# Shaping a helical minibinder against a folate pathway enzyme

The target is 2-amino-4-hydroxy-6-hydroxymethyldihydropteridine pyrophosphokinase, an enzyme of folate biosynthesis, from Candidatus Cloacimonas sp.

Target sequence, possibly a single domain of the protein: MIYHLLLGSNMQDPPRQIETACTQIAALAGVSISRQSRMRLTKPYGKTDQDDFYNMVLELESDLEAQDLLECLMDIEQSMGRVRAEKWGPRTIDIDILLAENTVISRKELNIPHSDLHNRAFALSLLCELVPDAIHPIYNKTMRELLDSLPGGNT

The site of interest includes the target's A27 to G30, the loop from D63 to E65, and the helix bearing Q67, D68, E71, M74, D75 and Q78.

The binder is a 68-residue helical minibinder with this starting sequence: ESEEMKRELEIVRELHRITTRDMRLGVFKIAEEEGLSDEEAYEIKSEFRQILQPIFKEEFARVKRKYQ

The predicted pose of the binder on its target:
Amino acid sequence: MIYHLLLGSNMQDPPRQIETACTQIAALAGVSISRQSRMRLTKPYGKTDQDDFYNMVLELESDLEAQDLLECLMDIEQSMGRVRAEKWGPRTIDIDILLAENTVISRKELNIPHSDLHNRAFALSLLCELVPDAIHPIYNKTMRELLDSLPGGNT
Amino acid sequence: ESEEMKRELEIVRELHRITTRDMRLGVFKIAEEEGLSDEEAYEIKSEFRQILQPIFKEEFARVKRKYQ
């Protein structure tokens, strides 16, 4: 199955953190990285006093079920650590599942497509570098159409 | 051929799912008993994952090679 992930980092050399995460993802059982977007610098969503985020989208081919993949990704996030070891403190790396082809999953801990994807112009922009014509299975719109419908979401 | 490969991949996938679930449950049960923090429990789980992932990675690859 083809998955699209969003990787983000705003601390401890963010480009290096993203590259480290890619290496660990590629080492996962039944997973290979087929493509990646460029890295983009964006302003933090929801907070204005944090450092800017570097973001990148990955395309994976995976033999793992979505829940197992999520578990592995969470372990990677945890193994790369948190600053100050705070339970809700900033993470060195954030890894989110954006899409799994046409799959819809709605669970307490797992939503595919990502529940906020249609509101995130930066994520849609990065997805458009790889799969601009991929259809959001809930909204029945392409990634490009979703991006164009957002304020300031010009590609 | 493709159906036989799909069946074997499903077995490997199911073994990966069961092993990962039982490892998670076992680590958190021991962490509760020993009074470990969530961070300590995740670190132990990460160490076990680093041991197990290469084994499952090779098993997925072996099945795919068998049916090439």

All structures and binding outcomes here are computed, and none has been tested by experiment. The starting design has no reliably modelled position on the target. Each variant is made from the best design so far and compared with it, and mutations always refer to the binder.

## Variant 1: R49H

The predicted binding outcome for R49H, relative to the starting design, is a loss. Histidine replaces a long, positively charged side chain in binder helix 2 with a shorter, mostly neutral one. Neither design docks reliably, so contacts cannot explain the difference, and R49 stays.

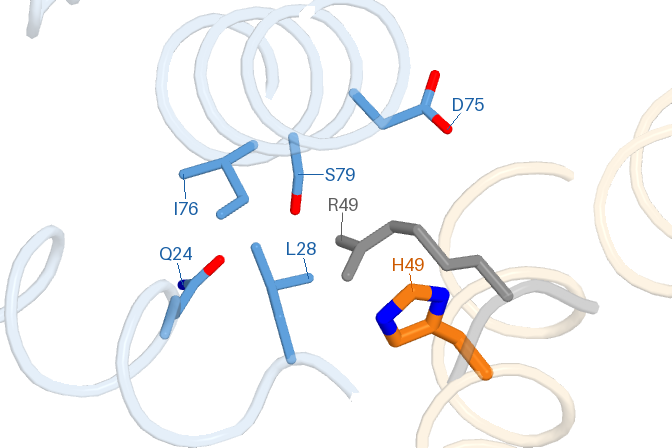
R49H near target L28, D75 and S79, with the old side chain gray, the new one orange and target residues blue. Only one of the repeated predictions is pictured each time, with dashes for its possible hydrogen bonds; the description keeps to bonds found in a majority of the models.

## Variant 2: L9W

For L9W, the predicted call is worse. Tryptophan adds considerable bulk to helix 1, but the binder still has no settled placement from which to infer a cause. L9 is retained.

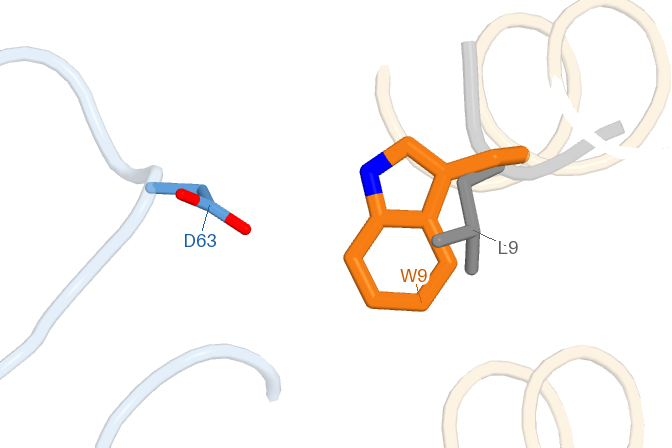
L9W near target D63, with the old binder overlaid on the new pose.

## Variant 3: K57T

K57T yields a binder predicted to be tighter. A credible complex now appears, with T57 in helix 2 just grazing target L28, A29 and G30. A short, uncharged side chain may suit this small, nonpolar patch better than lysine, although such light contact is only a partial explanation. This becomes the best design so far.

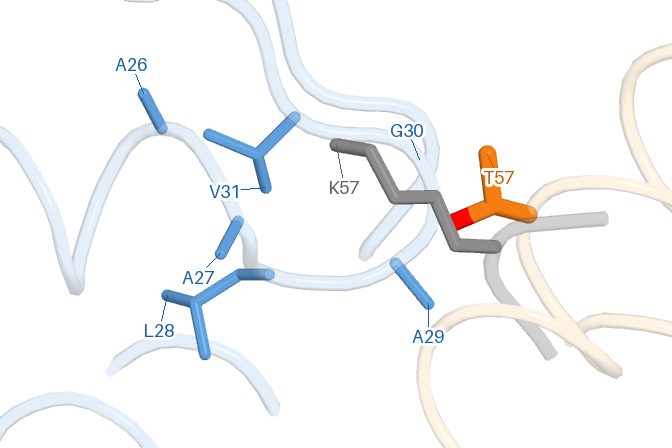
K57T beside target L28, A29 and G30.

## Variant 4: E43K/F60I

The predicted outcome for E43K/F60I is a large loss, and the docking becomes uncertain again. In helix 2, E43 has no persistent target contact, while F60 rests against target A29, G30, D63 and L64. Isoleucine may cover that surface poorly, but the charge reversal at 43 could also be responsible. Both mutations are discarded.

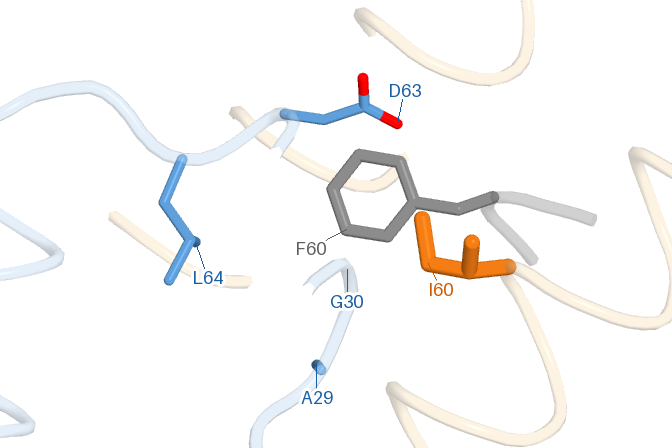
F60I with target A29, G30, D63 and L64.

## Variant 5: K45R

K45R is predicted to make essentially no difference. Binder K45, in helix 2, lies against target D75 and forms a salt bridge with it. Arginine keeps the salt bridge, suggesting that either positive side chain can serve here. The best design so far retains K45.

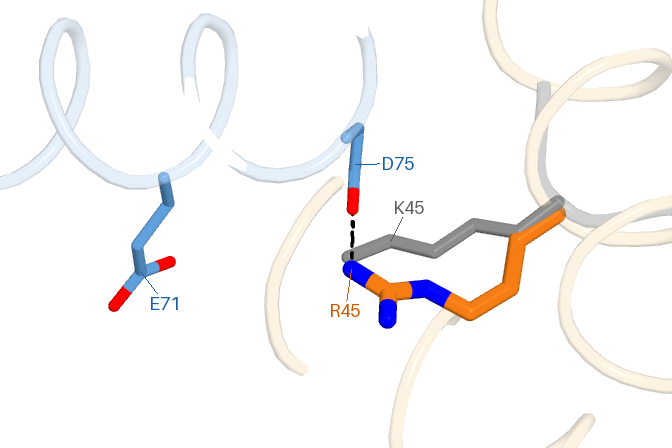
K45R near target E71 and D75.

## Variant 6: E39W/Y42H

E39W/Y42H yields a looser binder in the prediction. Before mutation, these helix 2 residues both touch the target, E39 at R82 and Y42 at Q78. Afterward, no dependable arrangement emerges. Either the bulky tryptophan or the shorter histidine could disturb this end of the interface, and neither is kept.

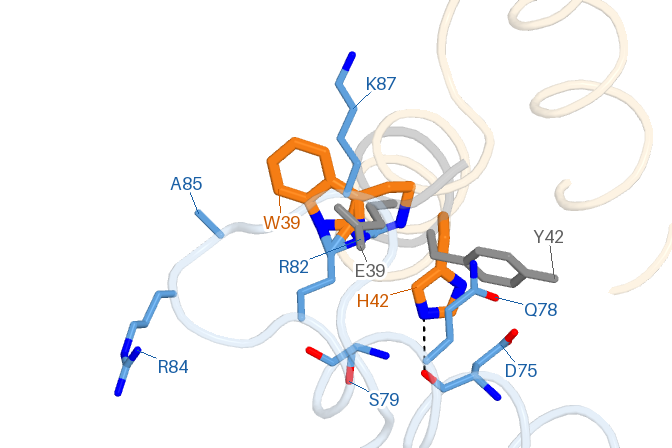
E39W and Y42H near target D75, Q78 and R82.

## Variant 7: E40Y

The predicted outcome for E40Y is a wash. Neither side chain at this helix 2 position engages the target consistently. The neighboring binder residue E39 loses its contact with target R82, which suggests that this contact contributes little. E40 stays.

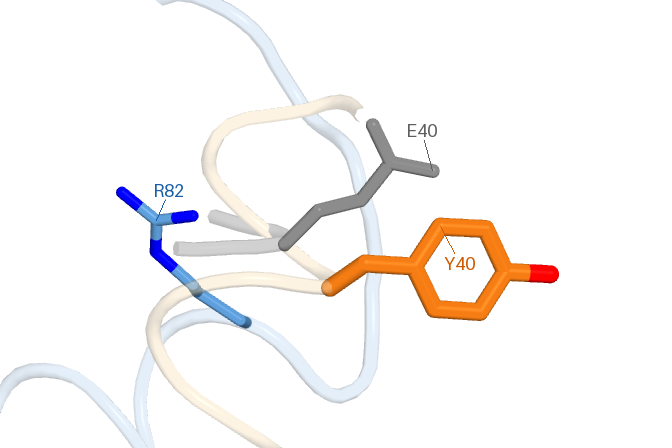
E40Y near target R82.

## Variant 8: H16I/I51V

For H16I/I51V, the predicted call is much better. In helix 1, H16 touches target L64 and hydrogen-bonds to D68, whereas I16 sits against A29. Position 51, in helix 2, has no lasting target contact with either side chain.

The binder also shifts on the target. Its R13 exchanges a hydrogen bond to the backbone of target D63 for a salt bridge with that residue, and its R17 now lies against D63 and pairs with E65. Binder R24 loses its salt bridge to target E71, and binder E39 leaves target R82. A better match between the arginines and the acidic loop may underlie the gain, but neither mutation can be credited alone. Both are carried forward.

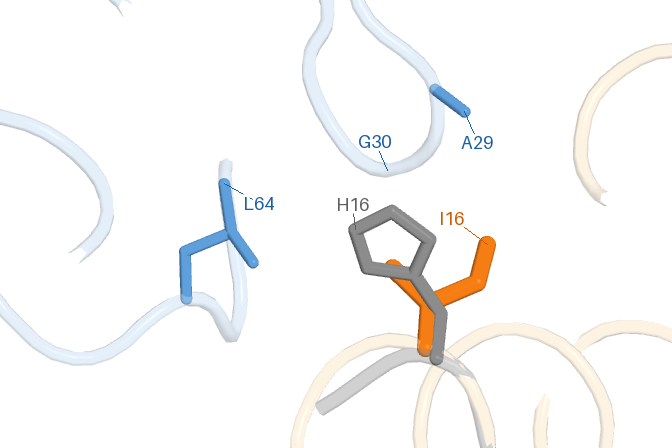
H16I with target A29, G30 and L64, the old binder overlaid on the new pose.

## Variant 9: R24K

R24K yields a binder predicted to be far looser, with no reliable placement. R24, in helix 1, forms salt bridges with target E65 and D68 and rests against Q67 and D68. Lysine preserves the charge, so charge alone appears insufficient. Arginine's broad guanidinium group is probably better able to span the acids, and R24 stays.

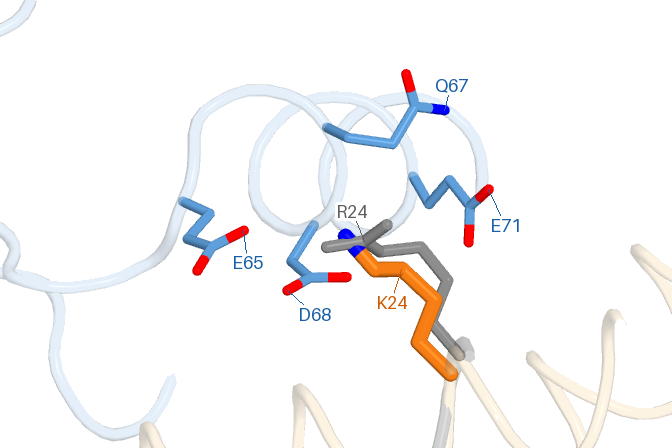
R24K overlaid on the earlier pose, with target E65, Q67, D68 and E71.

## Variant 10: K45N

The predicted outcome for K45N is a loss. In the shifted pose, binder K45 lies along target E71 and forms a salt bridge with it. The shorter, neutral asparagine offers only a hydrogen bond. Binder Y42 gains contact with E71, but this apparently does not make up for the lost charge pairing. K45 is retained.

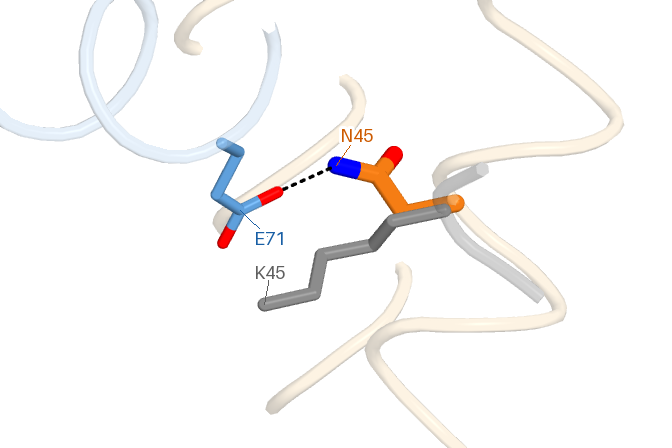
K45N beside target E71.

## Variant 11: L25I

L25I is predicted to be much worse, leaving the docking unresolved. L25 has no sustained target contact, so interface contacts do not explain the result. Isoleucine branches close to the backbone and might disturb helix 1 or its packing next to the binder's R24. Leucine stays.

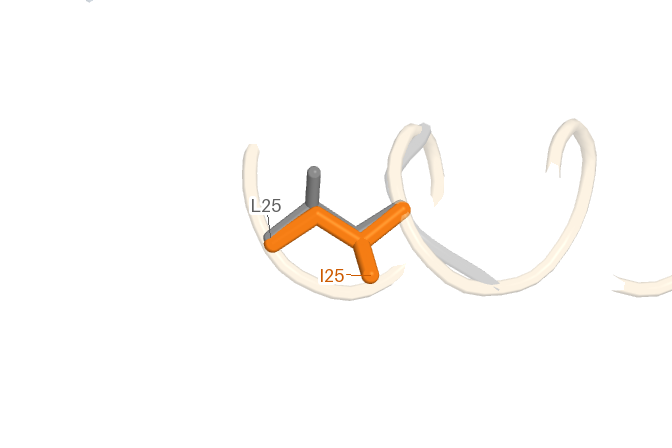
L25I overlaid on the earlier pose, with no target residue close enough to draw.

## Variant 12: Y42L

Y42L yields a far looser binder in the prediction, and its position on the target becomes uncertain. Binder Y42 rests on target M74 and hydrogen-bonds to both the side chain and backbone of D75. Leucine remains hydrophobic but lacks the ring and hydroxyl, a combination that seems well suited to this partly polar surface. Y42 is retained.

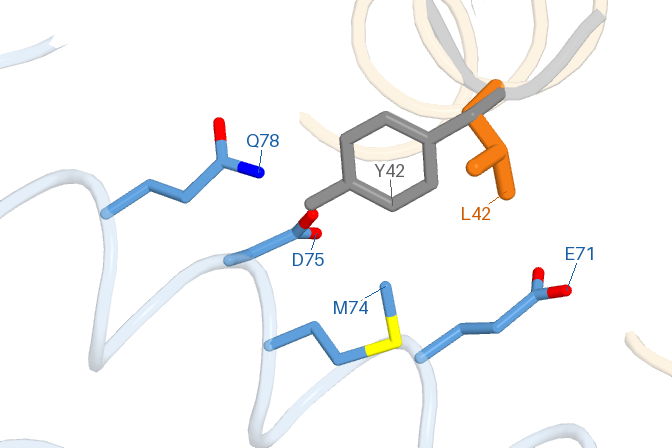
Y42L overlaid on the earlier pose, with target E71, M74, D75 and Q78.

## Variant 13: R17H/S46A

The predicted outcome for R17H/S46A is a large loss, with no well-defined complex. Binder R17 lies against target D63 and forms a salt bridge with E65, while binder S46, in helix 2, hydrogen-bonds to D75. Histidine gives up reach and most of the charge, and alanine removes the hydroxyl. Either could account for the loss, and both are dropped.

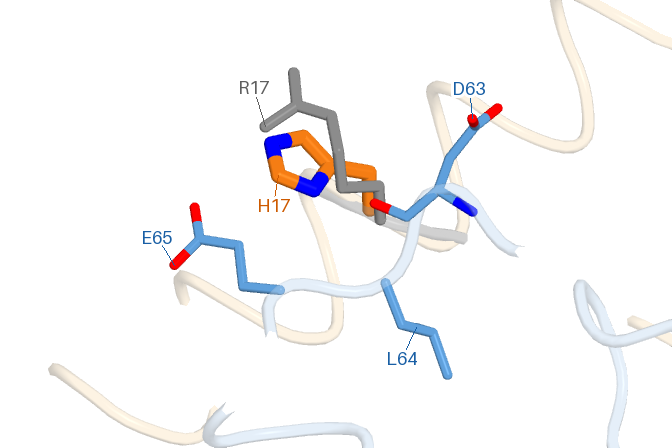
R17H overlaid on the earlier pose, with target D63, L64 and E65.

## Variant 14: F60R

For F60R, the predicted call is about the same. Binder F60 now only brushes target A29 and G30, and arginine makes no consistent contact, so the ring appears dispensable in this pose. The salt bridges from binder R17 and R21 to target E65 also disappear without a clear penalty, a reminder that individual modelled contacts need not be essential. F60 stays.

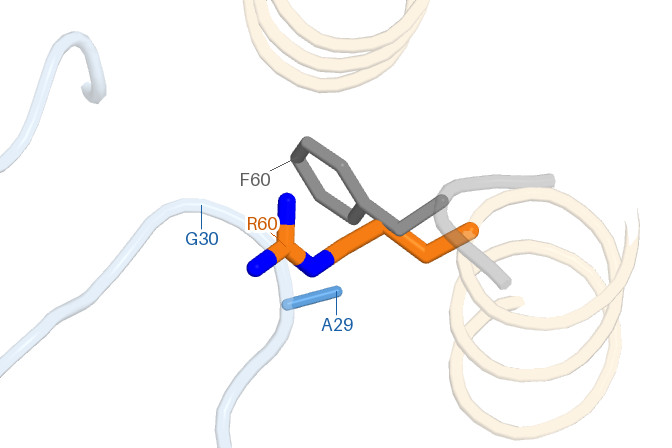
F60R near target A29 and G30.

## Variant 15: S46N

S46N yields a binder predicted to be far looser, and it no longer docks convincingly. Asparagine can donate hydrogen bonds, as binder S46 does to target D75, but it is larger and places its donor differently. The position probably calls for serine's compact geometry, and S46 is retained.

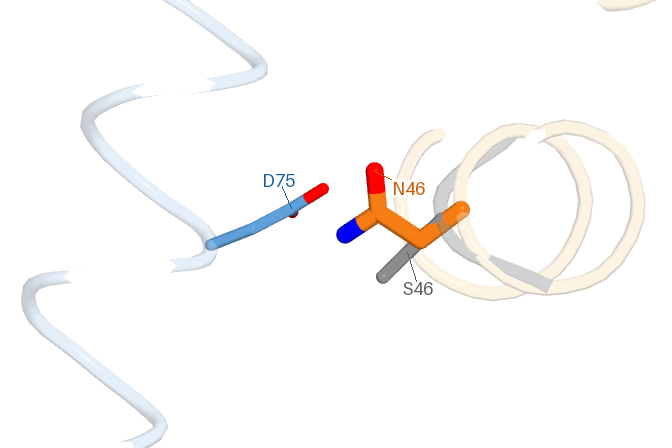
S46N overlaid on the earlier pose, beside target D75.

## Variant 16: R24N/K45Q

The predicted outcome for R24N/K45Q is a large loss, without a trustworthy pose. Neutral amides replace the binder's charged partners for target E65 and D68 (R24) and for E71 (K45). This agrees with the earlier single mutations at both positions, though the share of each is unknown. Neither is kept.

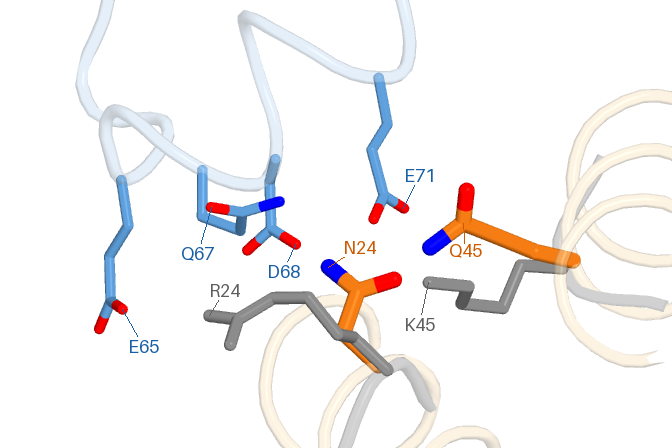
R24N and K45Q overlaid on the earlier pose, with target E65, Q67, D68 and E71.

## Variant 17: I16M/A31K/S46V

I16M/A31K/S46V is predicted to be much worse. Methionine extends the contact at binder position 16 from target A29 to G30 and L64, and binder R13 settles against D63. Position 31, in helix 1, has no stable target contact before or after. Valine at 46 merely grazes target D75 and cannot supply serine's hydrogen bond, while binder Q53 and F56 lose contact with target L28 and A29, respectively.

The missing hydroxyl is a plausible cause, given the other results at 46, but it is not isolated here. All three mutations are discarded.

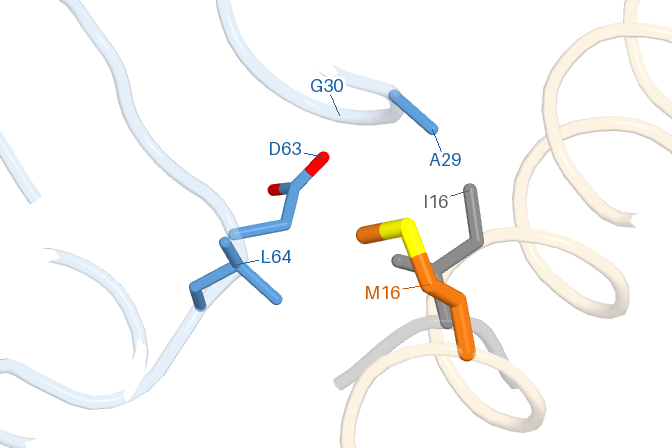
I16M with target A29, G30, D63 and L64.

## Variant 18: M5E/I16H/K45R

M5E/I16H/K45R yields a tighter binder in the prediction. Position 5, in helix 1, has no regular target contact in either form. The restored H16 keeps isoleucine's contact with target A29, adds D63 and L64, and hydrogen-bonds to D63. R45 preserves the packing and salt bridge with target E71.

Elsewhere, binder R17 gains packing against target E65, as does Y42 against E71. Binder R13 trades its salt bridge with target D63 for packing, and F56 leaves target A29. Histidine now has a different hydrogen-bond partner than before variant 8, which illustrates how a residue's role depends on the pose. It may contribute to the gain, but the credit belongs to the set, and all three mutations are carried forward.

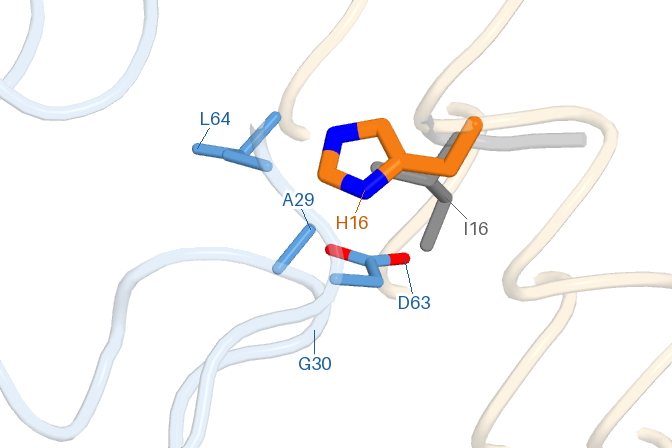
I16H with target A29, G30, D63 and L64.

## Variant 19: R13Y/S46N

The predicted outcome for R13Y/S46N is a large loss, and the placement becomes unreliable. Tyrosine removes the positive charge of binder R13 beside target D63, while asparagine replaces the serine that bonds to target D75. S46N was already very damaging alone in variant 15, so this result says little about position 13. Both mutations are dropped.

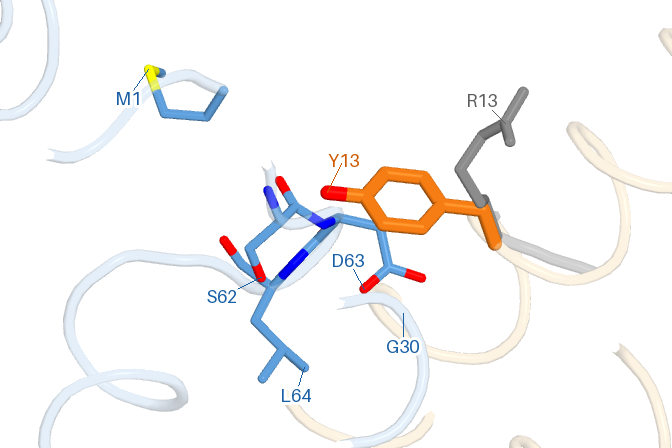
R13Y overlaid on the earlier pose, near target G30, D63 and L64.

## The resulting design

The overall best is variant 18, which has a confidently modelled interface and is predicted to bind far better than the starting design. Its net mutations are M5E/K45R/I51V/K57T, with position 16 back at histidine.

Final sequence: ESEEEKRELEIVRELHRITTRDMRLGVFKIAEEEGLSDEEAYEIRSEFRQVLQPIFTEEFARVKRKYQ

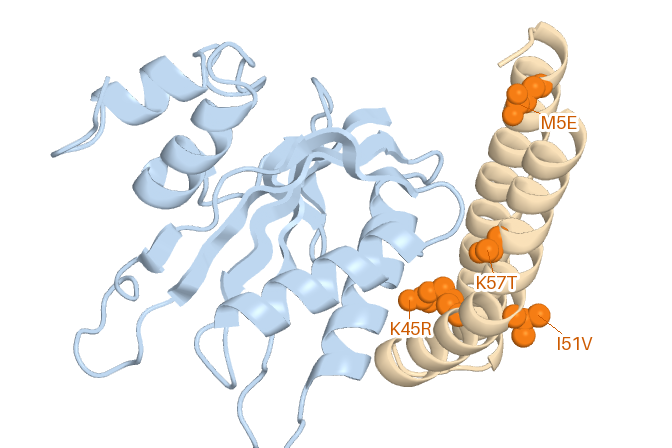
The final complex, with the target pale blue, the binder pale orange and side chains that differ from the start as orange spheres.

## What this target wants from a binder

The predictions favor positive side chains along the target's acidic surface. On binder helix 1, R24 pairs with target E65 and D68, and even lysine is a poor substitute. R13, H16 and R17 meet target D63, T20 rests on L64 and D68, and R17 and R21 pair with E65, although their individual importance is less certain.

On binder helix 2, position 45 favors lysine or arginine opposite target E71, and R49 bridges E71 and D75. Target D75 also favors precisely placed hydroxyls, supplied by binder Y42 and S46, with the tyrosine ring covering target E71, M74 and Q78. At the target's L28 to G30 patch, binder Q53 touches L28 and hydrogen-bonds to the A29 backbone, threonine is preferred to lysine at 57, and F60 adds packing that seems optional.

The predictions argue against neutralizing binder positions 24 or 45, replacing Y42 with leucine, or enlarging S46. They also disfavor L25I, so even a conservative mutation at a position that does not touch the target deserves caution.